# Side-chain changes in a minibinder against holo-[acyl-carrier-protein] synthase

The binder covered a largely helical surface of holo-[acyl-carrier-protein] synthase from unclassified Pelagibacteraceae, where aromatic and aliphatic side chains lay among charged ones beside a loop. All structures and binding effects described here were computed rather than measured.

Target sequence: MIIGHGIDLLEIKRVSDIYQKFNDTFVYKYFALDKIDKITPKILSNNFAIKEAFSKSLGLGFRAPCFPKDISVQRDKMGKPEIFPKNELNEYMKEKFGNFLIHVSLSDTKKYSIASVIIEKT

Starting sequence of the 92-residue minibinder: MSKEELKKLLEKALDKIIKEYKESKELDDEDYLEKLEEIHKEVGEILGAEPAYPVLYPYLSRESPTIQLDFEKDGKEFTVYIDVEKKTVLVR

The two are predicted to dock like this:
Amino acid sequence: MIIGHGIDLLEIKRVSDIYQKFNDTFVYKYFALDKIDKITPKILSNNFAIKEAFSKSLGLGFRAPCFPKDISVQRDKMGKPEIFPKNELNEYMKEKFGNFLIHVSLSDTKKYSIASVIIEKT
Amino acid sequence: MSKEELKKLLEKALDKIIKEYKESKELDDEDYLEKLEEIHKEVGEILGAEPAYPVLYPYLSRESPTIQLDFEKDGKEFTVYIDVEKKTVLVR
Repeated sequence: MIIGHGIDLLEIKRVSDIYQKFNDTFVYKYFALDKIDKITPKILSNNFAIKEAFSKSLGLGFRAPCFPKDISVQRDKMGKPEIFPKNELNEYMKEKFGNFLIHVSLSDTKKYSIASVIIEKT
Repeated sequence: MSKEELKKLLEKALDKIIKEYKESKELDDEDYLEKLEEIHKEVGEILGAEPAYPVLYPYLSRESPTIQLDFEKDGKEFTVYIDVEKKTVLVR
């Protein structure tokens, strides 16, 4: 059973404007990334779009308990994005939905990132 | 100062902050970012805390129902979430 679906479209220029305006300390600390030389505006934009789409799939947006820092976005061996809810967010989802699967799809161009998230109860 | 005390301080000015944020939505991206930075500083003054990290939400998602503001006070970091639709404050 599909619990929810979220989609987000993000203009990469907005991310690049922030990235150029602020230094590596901002990126390093806020995104909790260890390898700054691999970070690009597109990578950051893709990460944000995934988190936003996920928050919409819950019907919450970035409201309690769905906070951006509790949405872990990782890549599998093939580079496919995966979401791992953490902390209070994970407990909320377990209590409300029981067992679930989170499906993520990501696409980008030079100008935009788009992410789609489907949450399914299993 | 406790998270509950910080919340109560901000609640006294919450209508003003939300009004400033809603007015900013008509600005282009550069002016919008500048206004969010002003709101960040204003909330910091109310809380007696230094702004930390840039304001990314809702800059990156102008449809976001939440303003996320990060601060540092007494060597400790915390985050303020303002829900502009529900008119609530959460400090984490």

Each candidate was made from, and compared with, the best design so far. Mutations always refer to the binder.

## 1. Candidate D31E/Y53P/L56I/T66S

The D31E/Y53P/L56I/T66S variant's predicted grip on the target was tighter than before. In the binding loop, Pro53 gave up tyrosine's hydrogen bond to target Lys29 and only grazed nearby aromatics. Ile56 kept most of leucine's hydrophobic partners, while binder Ser61 gained packing against target Phe48 and Phe62. Ser66 preserved a hydrogen bond, and Glu31 made no lasting contact. Proline may have stiffened the loop, but no mutation was isolated. All four were carried forward.

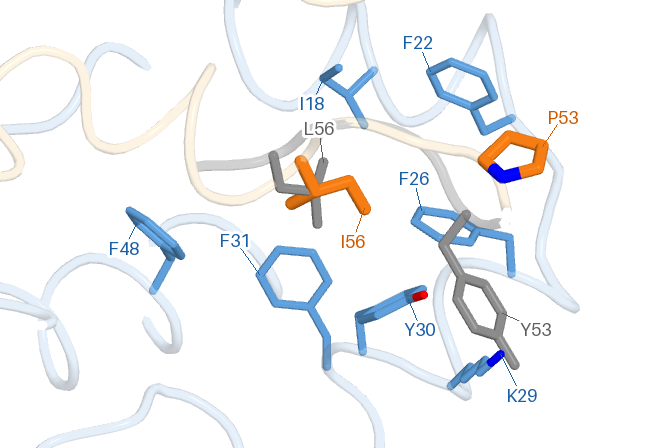
L56I and Y53P near target Ile18, Phe26, Lys29 and Tyr30, with old side chains gray, new ones orange and target residues blue. In every panel, a dashed line is a polar contact in that particular model; the text follows the consensus of the predictions, so the two can differ.

## 2. Candidate P54I/Y59K/S61R/S64A

Computed scoring of P54I/Y59K/S61R/S64A placed it far below the best design so far, with no reliable bound structure. Loop residue Pro54 had rested on target Phe22 and Phe26, Tyr59 on target Arg14 and Ile18, and Ser61 had hydrogen-bonded to target Glu52. Two new positive charges near target Arg14 may have been repelled.

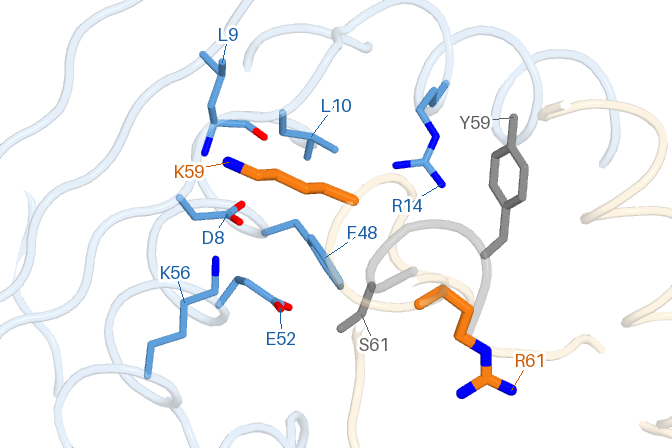
Y59K and S61R, overlaid on the earlier pose, near target Arg14, Phe48 and Glu52.

## 3. Candidate P53I/D70M/E77D/Y81F

Incorporating P53I/D70M/E77D/Y81F was predicted to reduce affinity. Ile53 packed against target Phe26 and Tyr30, and positions 77 and 81 kept their partners. On the binder's first strand, however, Met70 could not reproduce aspartate's hydrogen bond to target Tyr30 or its salt bridge to target Lys69, a plausible cost.

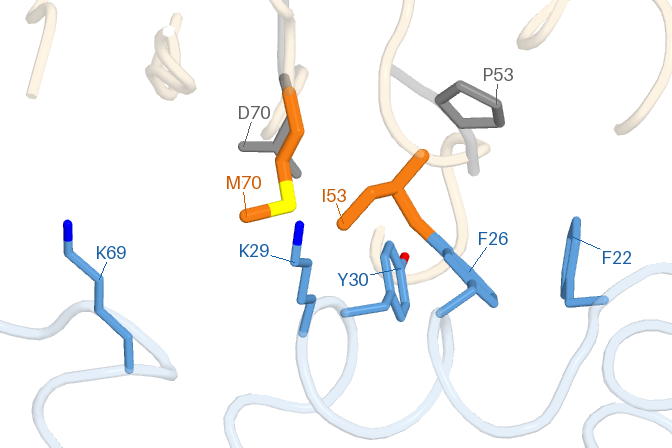
P53I and D70M near target Phe26, Tyr30 and Lys69.

## 4. Candidate E37D/P54T/E77L/E85R

The model of E37D/P54T/E77L/E85R suggested severely impaired binding and gave no trustworthy pose. The three binder glutamates had paired with target Lys21, Lys29 and Arg63; they were respectively shortened, neutralized and reversed in charge. Threonine also brought a hydroxyl to the aromatic patch beneath binder Pro54.

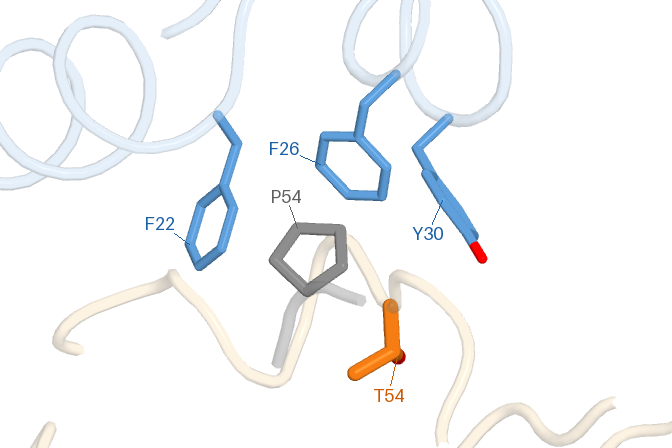
P54T, overlaid on the earlier pose, near target Phe22, Phe26 and Tyr30.

## 5. Candidate R62I/D70G/E77Y/R92Q

If tested, R62I/D70G/E77Y/R92Q would be expected to fall behind the best design so far. Ile62 removed a positive charge beside target Arg14, but the three strand mutations erased salt bridges to target Lys69, Lys29 and Asp70. Those losses probably outweighed any relief from repulsion.

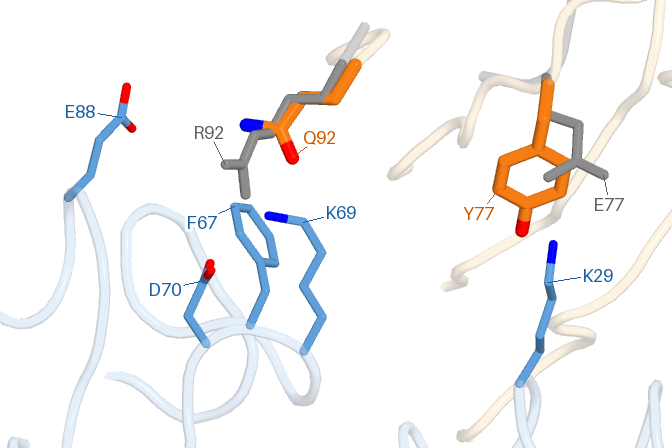
R92Q and E77Y near target Lys29, Phe67 and Asp70.

## 6. Candidate P54Y/Y59L/S64D/E85M

Introducing P54Y/Y59L/S64D/E85M greatly decreased predicted affinity. Tyr54 shifted from target Phe22 toward Thr25, Leu59 lost tyrosine's contacts with target Arg14, and Met85 abandoned the salt bridge to target Arg63. New packing between binder Asp64 and target Phe62 apparently did not compensate.

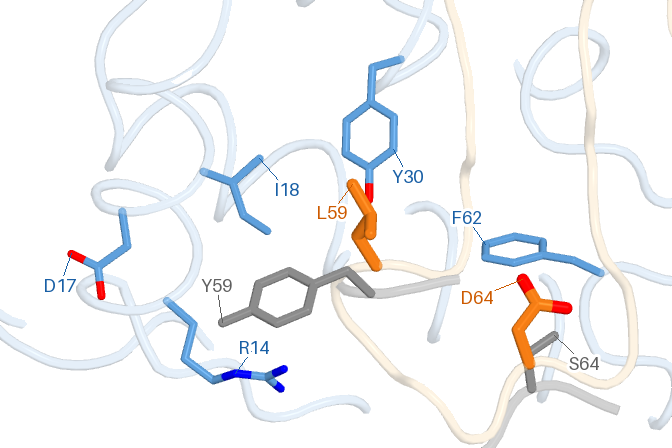
Y59L and S64D near target Arg14, Ile18 and Phe62.

## 7. Candidate Y57V/Q68I

The Y57V/Q68I variant had a tighter modelled grip on the target. Loop residue Val57 traded tyrosine's contacts with target Tyr30, Phe48 and Pro68 for packing on Phe62. On the first strand, Ile68 settled against target Pro68, which glutamine had only brushed, and binder Asp70 gained a salt bridge to target Lys29. The two branched side chains may have fitted this nonpolar patch well together. Both were retained.

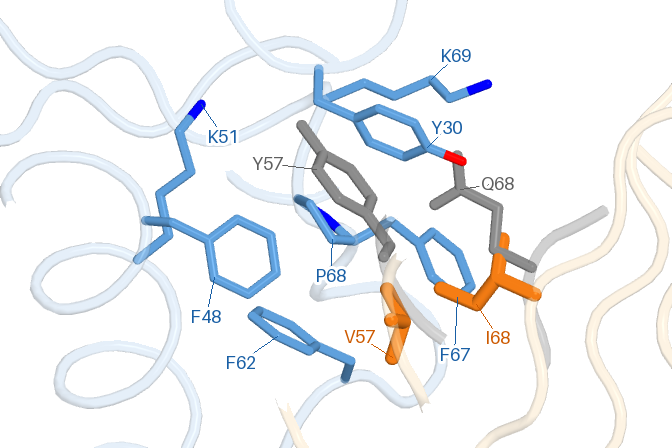
Y57V and Q68I near target Phe48, Phe62 and Pro68.

## 8. Candidate I56M/R62L/S64K/E85Q

Computed scoring put I56M/R62L/S64K/E85Q far below the best design so far. Met56 lost contact with target Phe48, and Gln85 reduced the salt bridge with target Arg63 to a hydrogen bond. Leu62 packed on target Arg14, whereas Lys64 found no partner. Weaker packing and charge pairing may both have contributed.

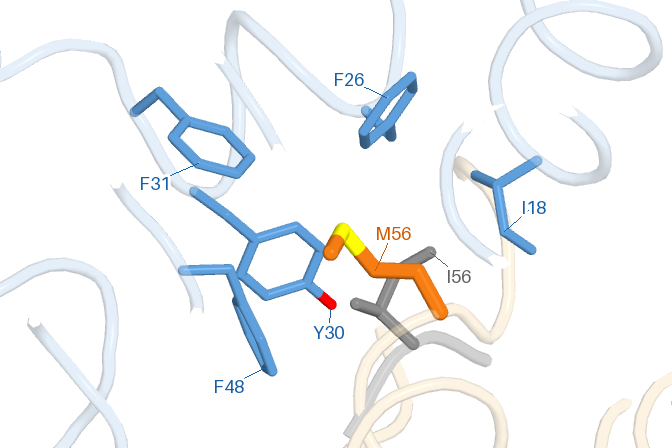
I56M near target Ile18, Phe26, Tyr30 and Phe48.

## 9. Candidate P53Y/I56F/V57Y

Incorporating P53Y/I56F/V57Y was predicted to leave affinity essentially unaltered. Phe56 reached target Phe22 and Phe31, and Tyr57 packed broadly and hydrogen-bonded to target Lys51. Tyr53 lost the backbone hydrogen bond to target Lys29 that proline had by then formed. The surface thus seemed to accommodate larger rings without net benefit, and the mutations were not kept.

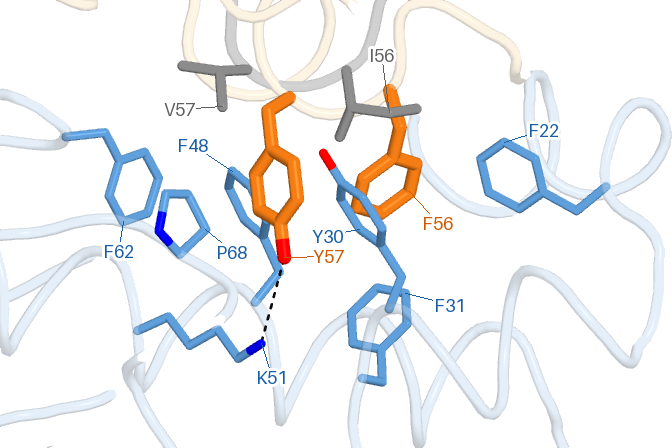
I56F and V57Y near target Phe22, Phe48, Lys51 and Phe62.

## 10. Candidate D29W/P54M/L60F/R92Y

When modelled, D29W/P54M/L60F/R92Y appeared to impair binding severely. Trp29, on the binder's second helix, gained a hydrogen bond to target Asp17 but forfeited the salt bridge to Arg14. Tyr92 lost the bridge to target Asp70, and Met54 left target Phe22. Although Phe60 reached target Leu10 and Ile18, extra bulk seemed a poor substitute for charge pairing.

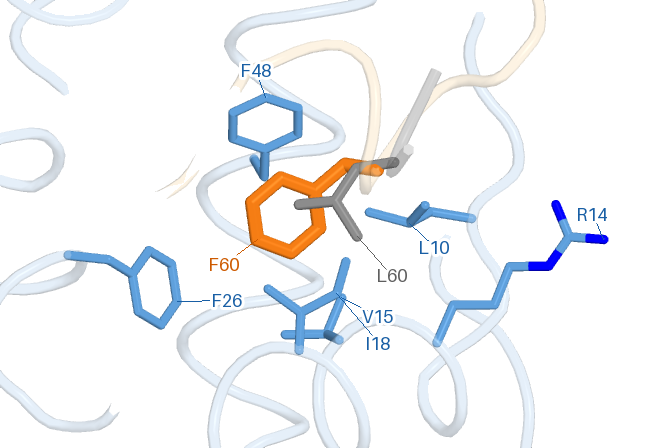
L60F near target Leu10, Val15, Ile18 and Phe48.

## 11. Candidate Y59D/S61I/I68Y/D83Y

In a test, Y59D/S61I/I68Y/D83Y would be expected to trail the best design so far by a wide margin; no dependable pose emerged. The mutations removed the ring lying on target Arg14 and Ile18, the hydroxyl bonded to target Glu52 and an acid paired with target Arg63, and added bulk beside target Pro68. Their individual costs could not be separated.

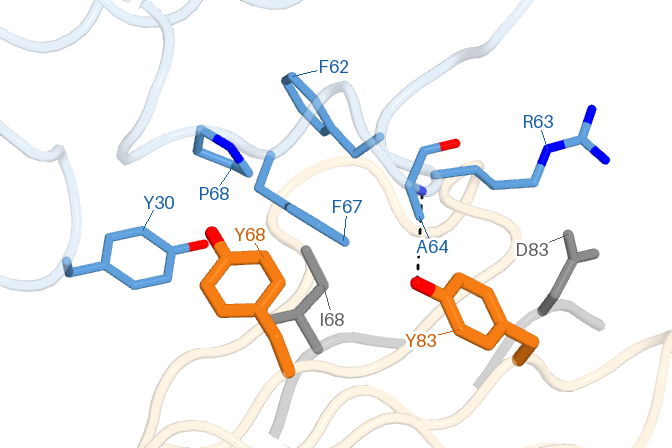
D83Y and I68Y near target Arg63, Phe67 and Pro68.

## 12. Candidate D29E/D70E/K86M/L90E

Introducing D29E/D70E/K86M/L90E sharply decreased computed affinity. Binder Glu29 and Glu70 kept their salt bridges but lost, respectively, packing on target Arg14 and a hydrogen bond to target Tyr30. Glu90, on the third strand, left target Phe67, whose ring presumably suited leucine better. Met86 removed a like charge near target Arg63 without rescuing the candidate.

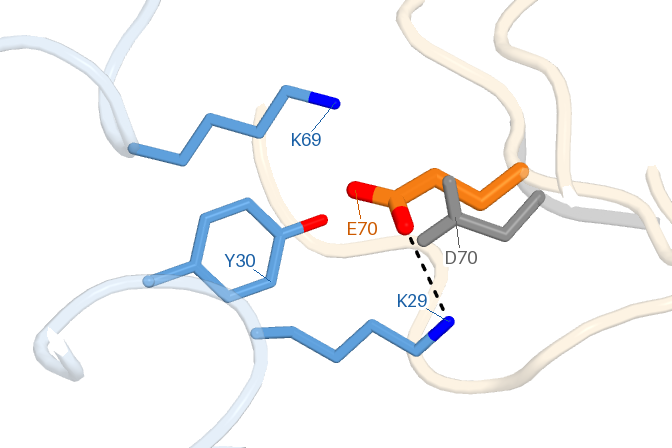
D70E near target Lys29, Tyr30 and Lys69.

## 13. Candidate P53W/P54L/R92H

The predicted grip of P53W/P54L/R92H was much looser than before. Trp53 spread across the target helix but lost the backbone hydrogen bond to Lys29, while Leu54 still touched target Phe22. His92 kept target Phe67 but not the salt bridge to target Asp70. Removing both prolines may also have made the loop more flexible.

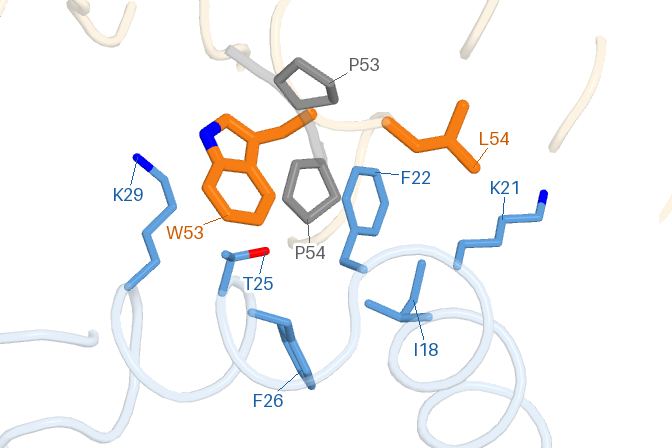
P53W and P54L near target Phe22, Thr25, Phe26 and Lys29.

## 14. Candidate L14V/A52I/Y81I

Computed scoring of L14V/A52I/Y81I placed it above the best design so far. Val14, in the binder's first helix, had no stable target partner. Ile52 preserved a backbone hydrogen bond to target Lys29, and Ile81, on the second strand, stayed against target Phe67. Binder Pro54 gained target Ile18, but these modest changes did not clearly explain the result. All three mutations were carried forward.

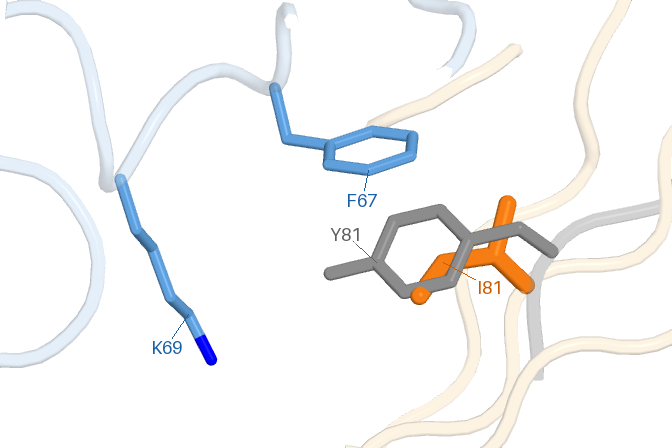
Y81I near target Phe67 and Lys69.

## 15. Candidate P53Q/V57P/E63A/L90I

Incorporating P53Q/V57P/E63A/L90I was expected to reduce affinity greatly. Gln53 lost the backbone bond to target Lys29, Pro57 only skimmed target Phe48 and Phe62, and Ile90 slipped off target Phe67. Ala63 escaped nearby target acids but surrendered the salt bridge to target Lys56. The losses at 57 and 90 suggested that shape mattered as well as hydrophobicity.

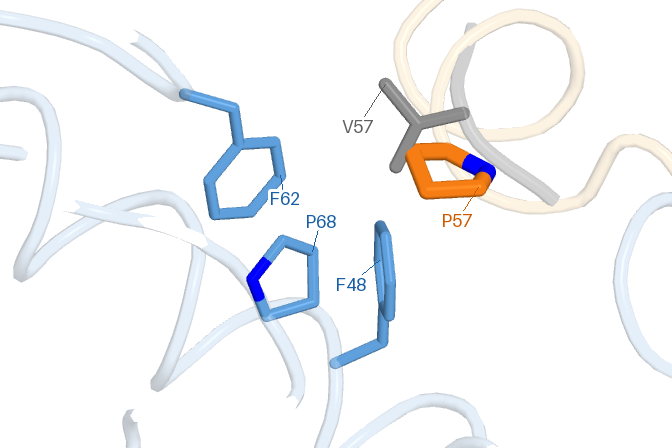
V57P near target Phe48, Phe62 and Pro68.

## 16. Candidate E37D/P54V/D70H

As modelled, E37D/P54V/D70H strongly impaired binding. Asp37, on the second helix, was apparently too short to reach target Lys21. Val54 moved from target Ile18 and Phe22 toward Tyr30, and His70 lost aspartate's salt bridges to target Lys29 and Lys69.

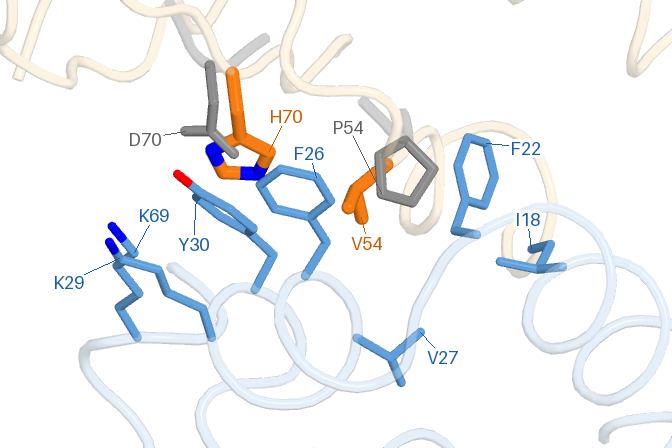
P54V and D70H near target Phe22, Phe26, Lys29 and Lys69.

## 17. Candidate D29E/I56F/E63G/I81D

If tested, D29E/I56F/E63G/I81D would be predicted to finish far behind the best design so far. Glu29 still paired with target Arg14, and Phe56, tolerated in candidate 9, exchanged target Phe48 for Ile18 and Phe31. Likelier liabilities were Gly63, which lost target Lys56, and Asp81, which pressed a charge against target Phe67.

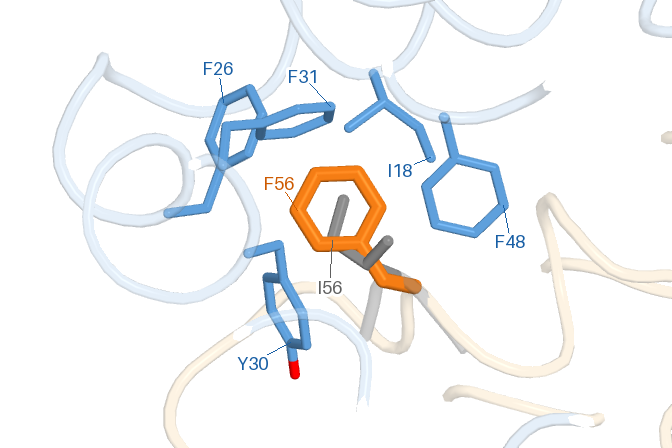
I56F near target Ile18, Phe26, Phe31 and Phe48.

## 18. Candidate L60N/R92H

Introducing L60N/R92H drastically decreased predicted affinity and left the pose unresolved. Leu60 had packed against target Arg14, Val15 and Phe48, a largely nonpolar setting ill suited to an amide. Candidate 13 had retained a pose with His92, which pointed tentatively to Asn60.

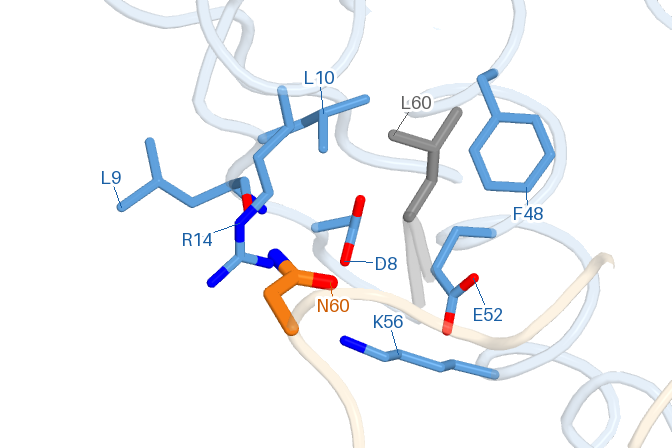
L60N, overlaid on the earlier pose, near target Leu10, Arg14 and Phe48.

## 19. Candidate V57F/Y59D/L60M/R62E

The V57F/Y59D/L60M/R62E variant's computed grip was far looser than before. Phe57 and Asp59 made backbone hydrogen bonds but lost their predecessors' packing, while Met60 shifted from target Val15 toward Leu10, Ile18 and Phe26. Glu62 scarcely met target Arg14, and binder Asp29 lost its bridge to that arginine, suggesting a rearranged interface.

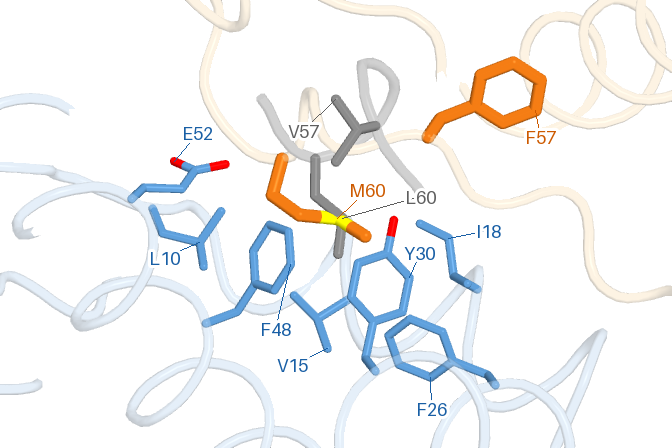
L60M and V57F near target Val15, Ile18, Tyr30 and Phe48.

## The final design and the target's preferences

The best design overall was candidate 14, which also carried the mutations of candidates 1 and 7. Its predicted binding was far better than that of the starting design, and its interface was modelled with confidence.

Final sequence: MSKEELKKLLEKAVDKIIKEYKESKELDDEEYLEKLEEIHKEVGEILGAEPIPPVIVPYLSRESPSIILDFEKDGKEFTVIIDVEKKTVLVR

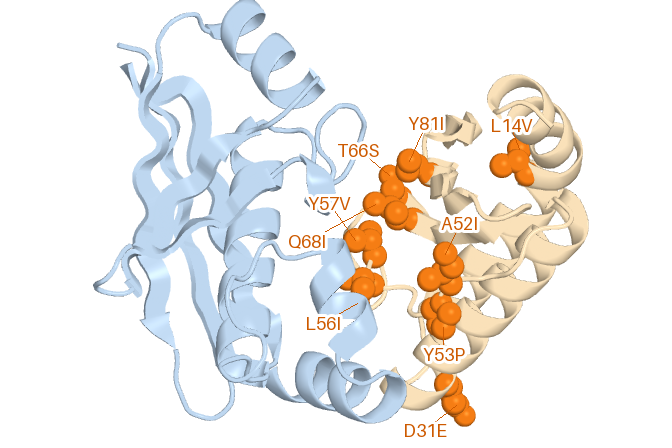
The final complex, with the target pale blue, the binder pale orange and side chains differing from the start as orange spheres.

Because mutations came in groups, the preferences at each position remained inferences. The predictions favored a hydrophobic binder loop, with Pro54 on target Ile18, Phe22 and Phe26, Tyr59 on target Arg14 and Ile18, and Leu60 against target Val15 and Phe48. Small, polar Ser61 suited target Glu52. Every candidate altering one of these four fared far worse. Positions 53, 56 and 57 accepted either compact nonpolar residues or a set of aromatics, while binder Ile81 and Leu90 provided nonpolar cover for target Phe67.

Around this core, the predictions favored complementary charges: binder Asp29 for target Arg14, Glu37 for Lys21, Glu63 for Lys56, Asp70 for Lys29 and Lys69, Asp83 and Glu85 for Arg63, and Arg92 for the target's Asp70. They argued against trading these salt bridges for bulk, shortening binder Glu37, or placing polar or charged side chains on the hydrophobic patches.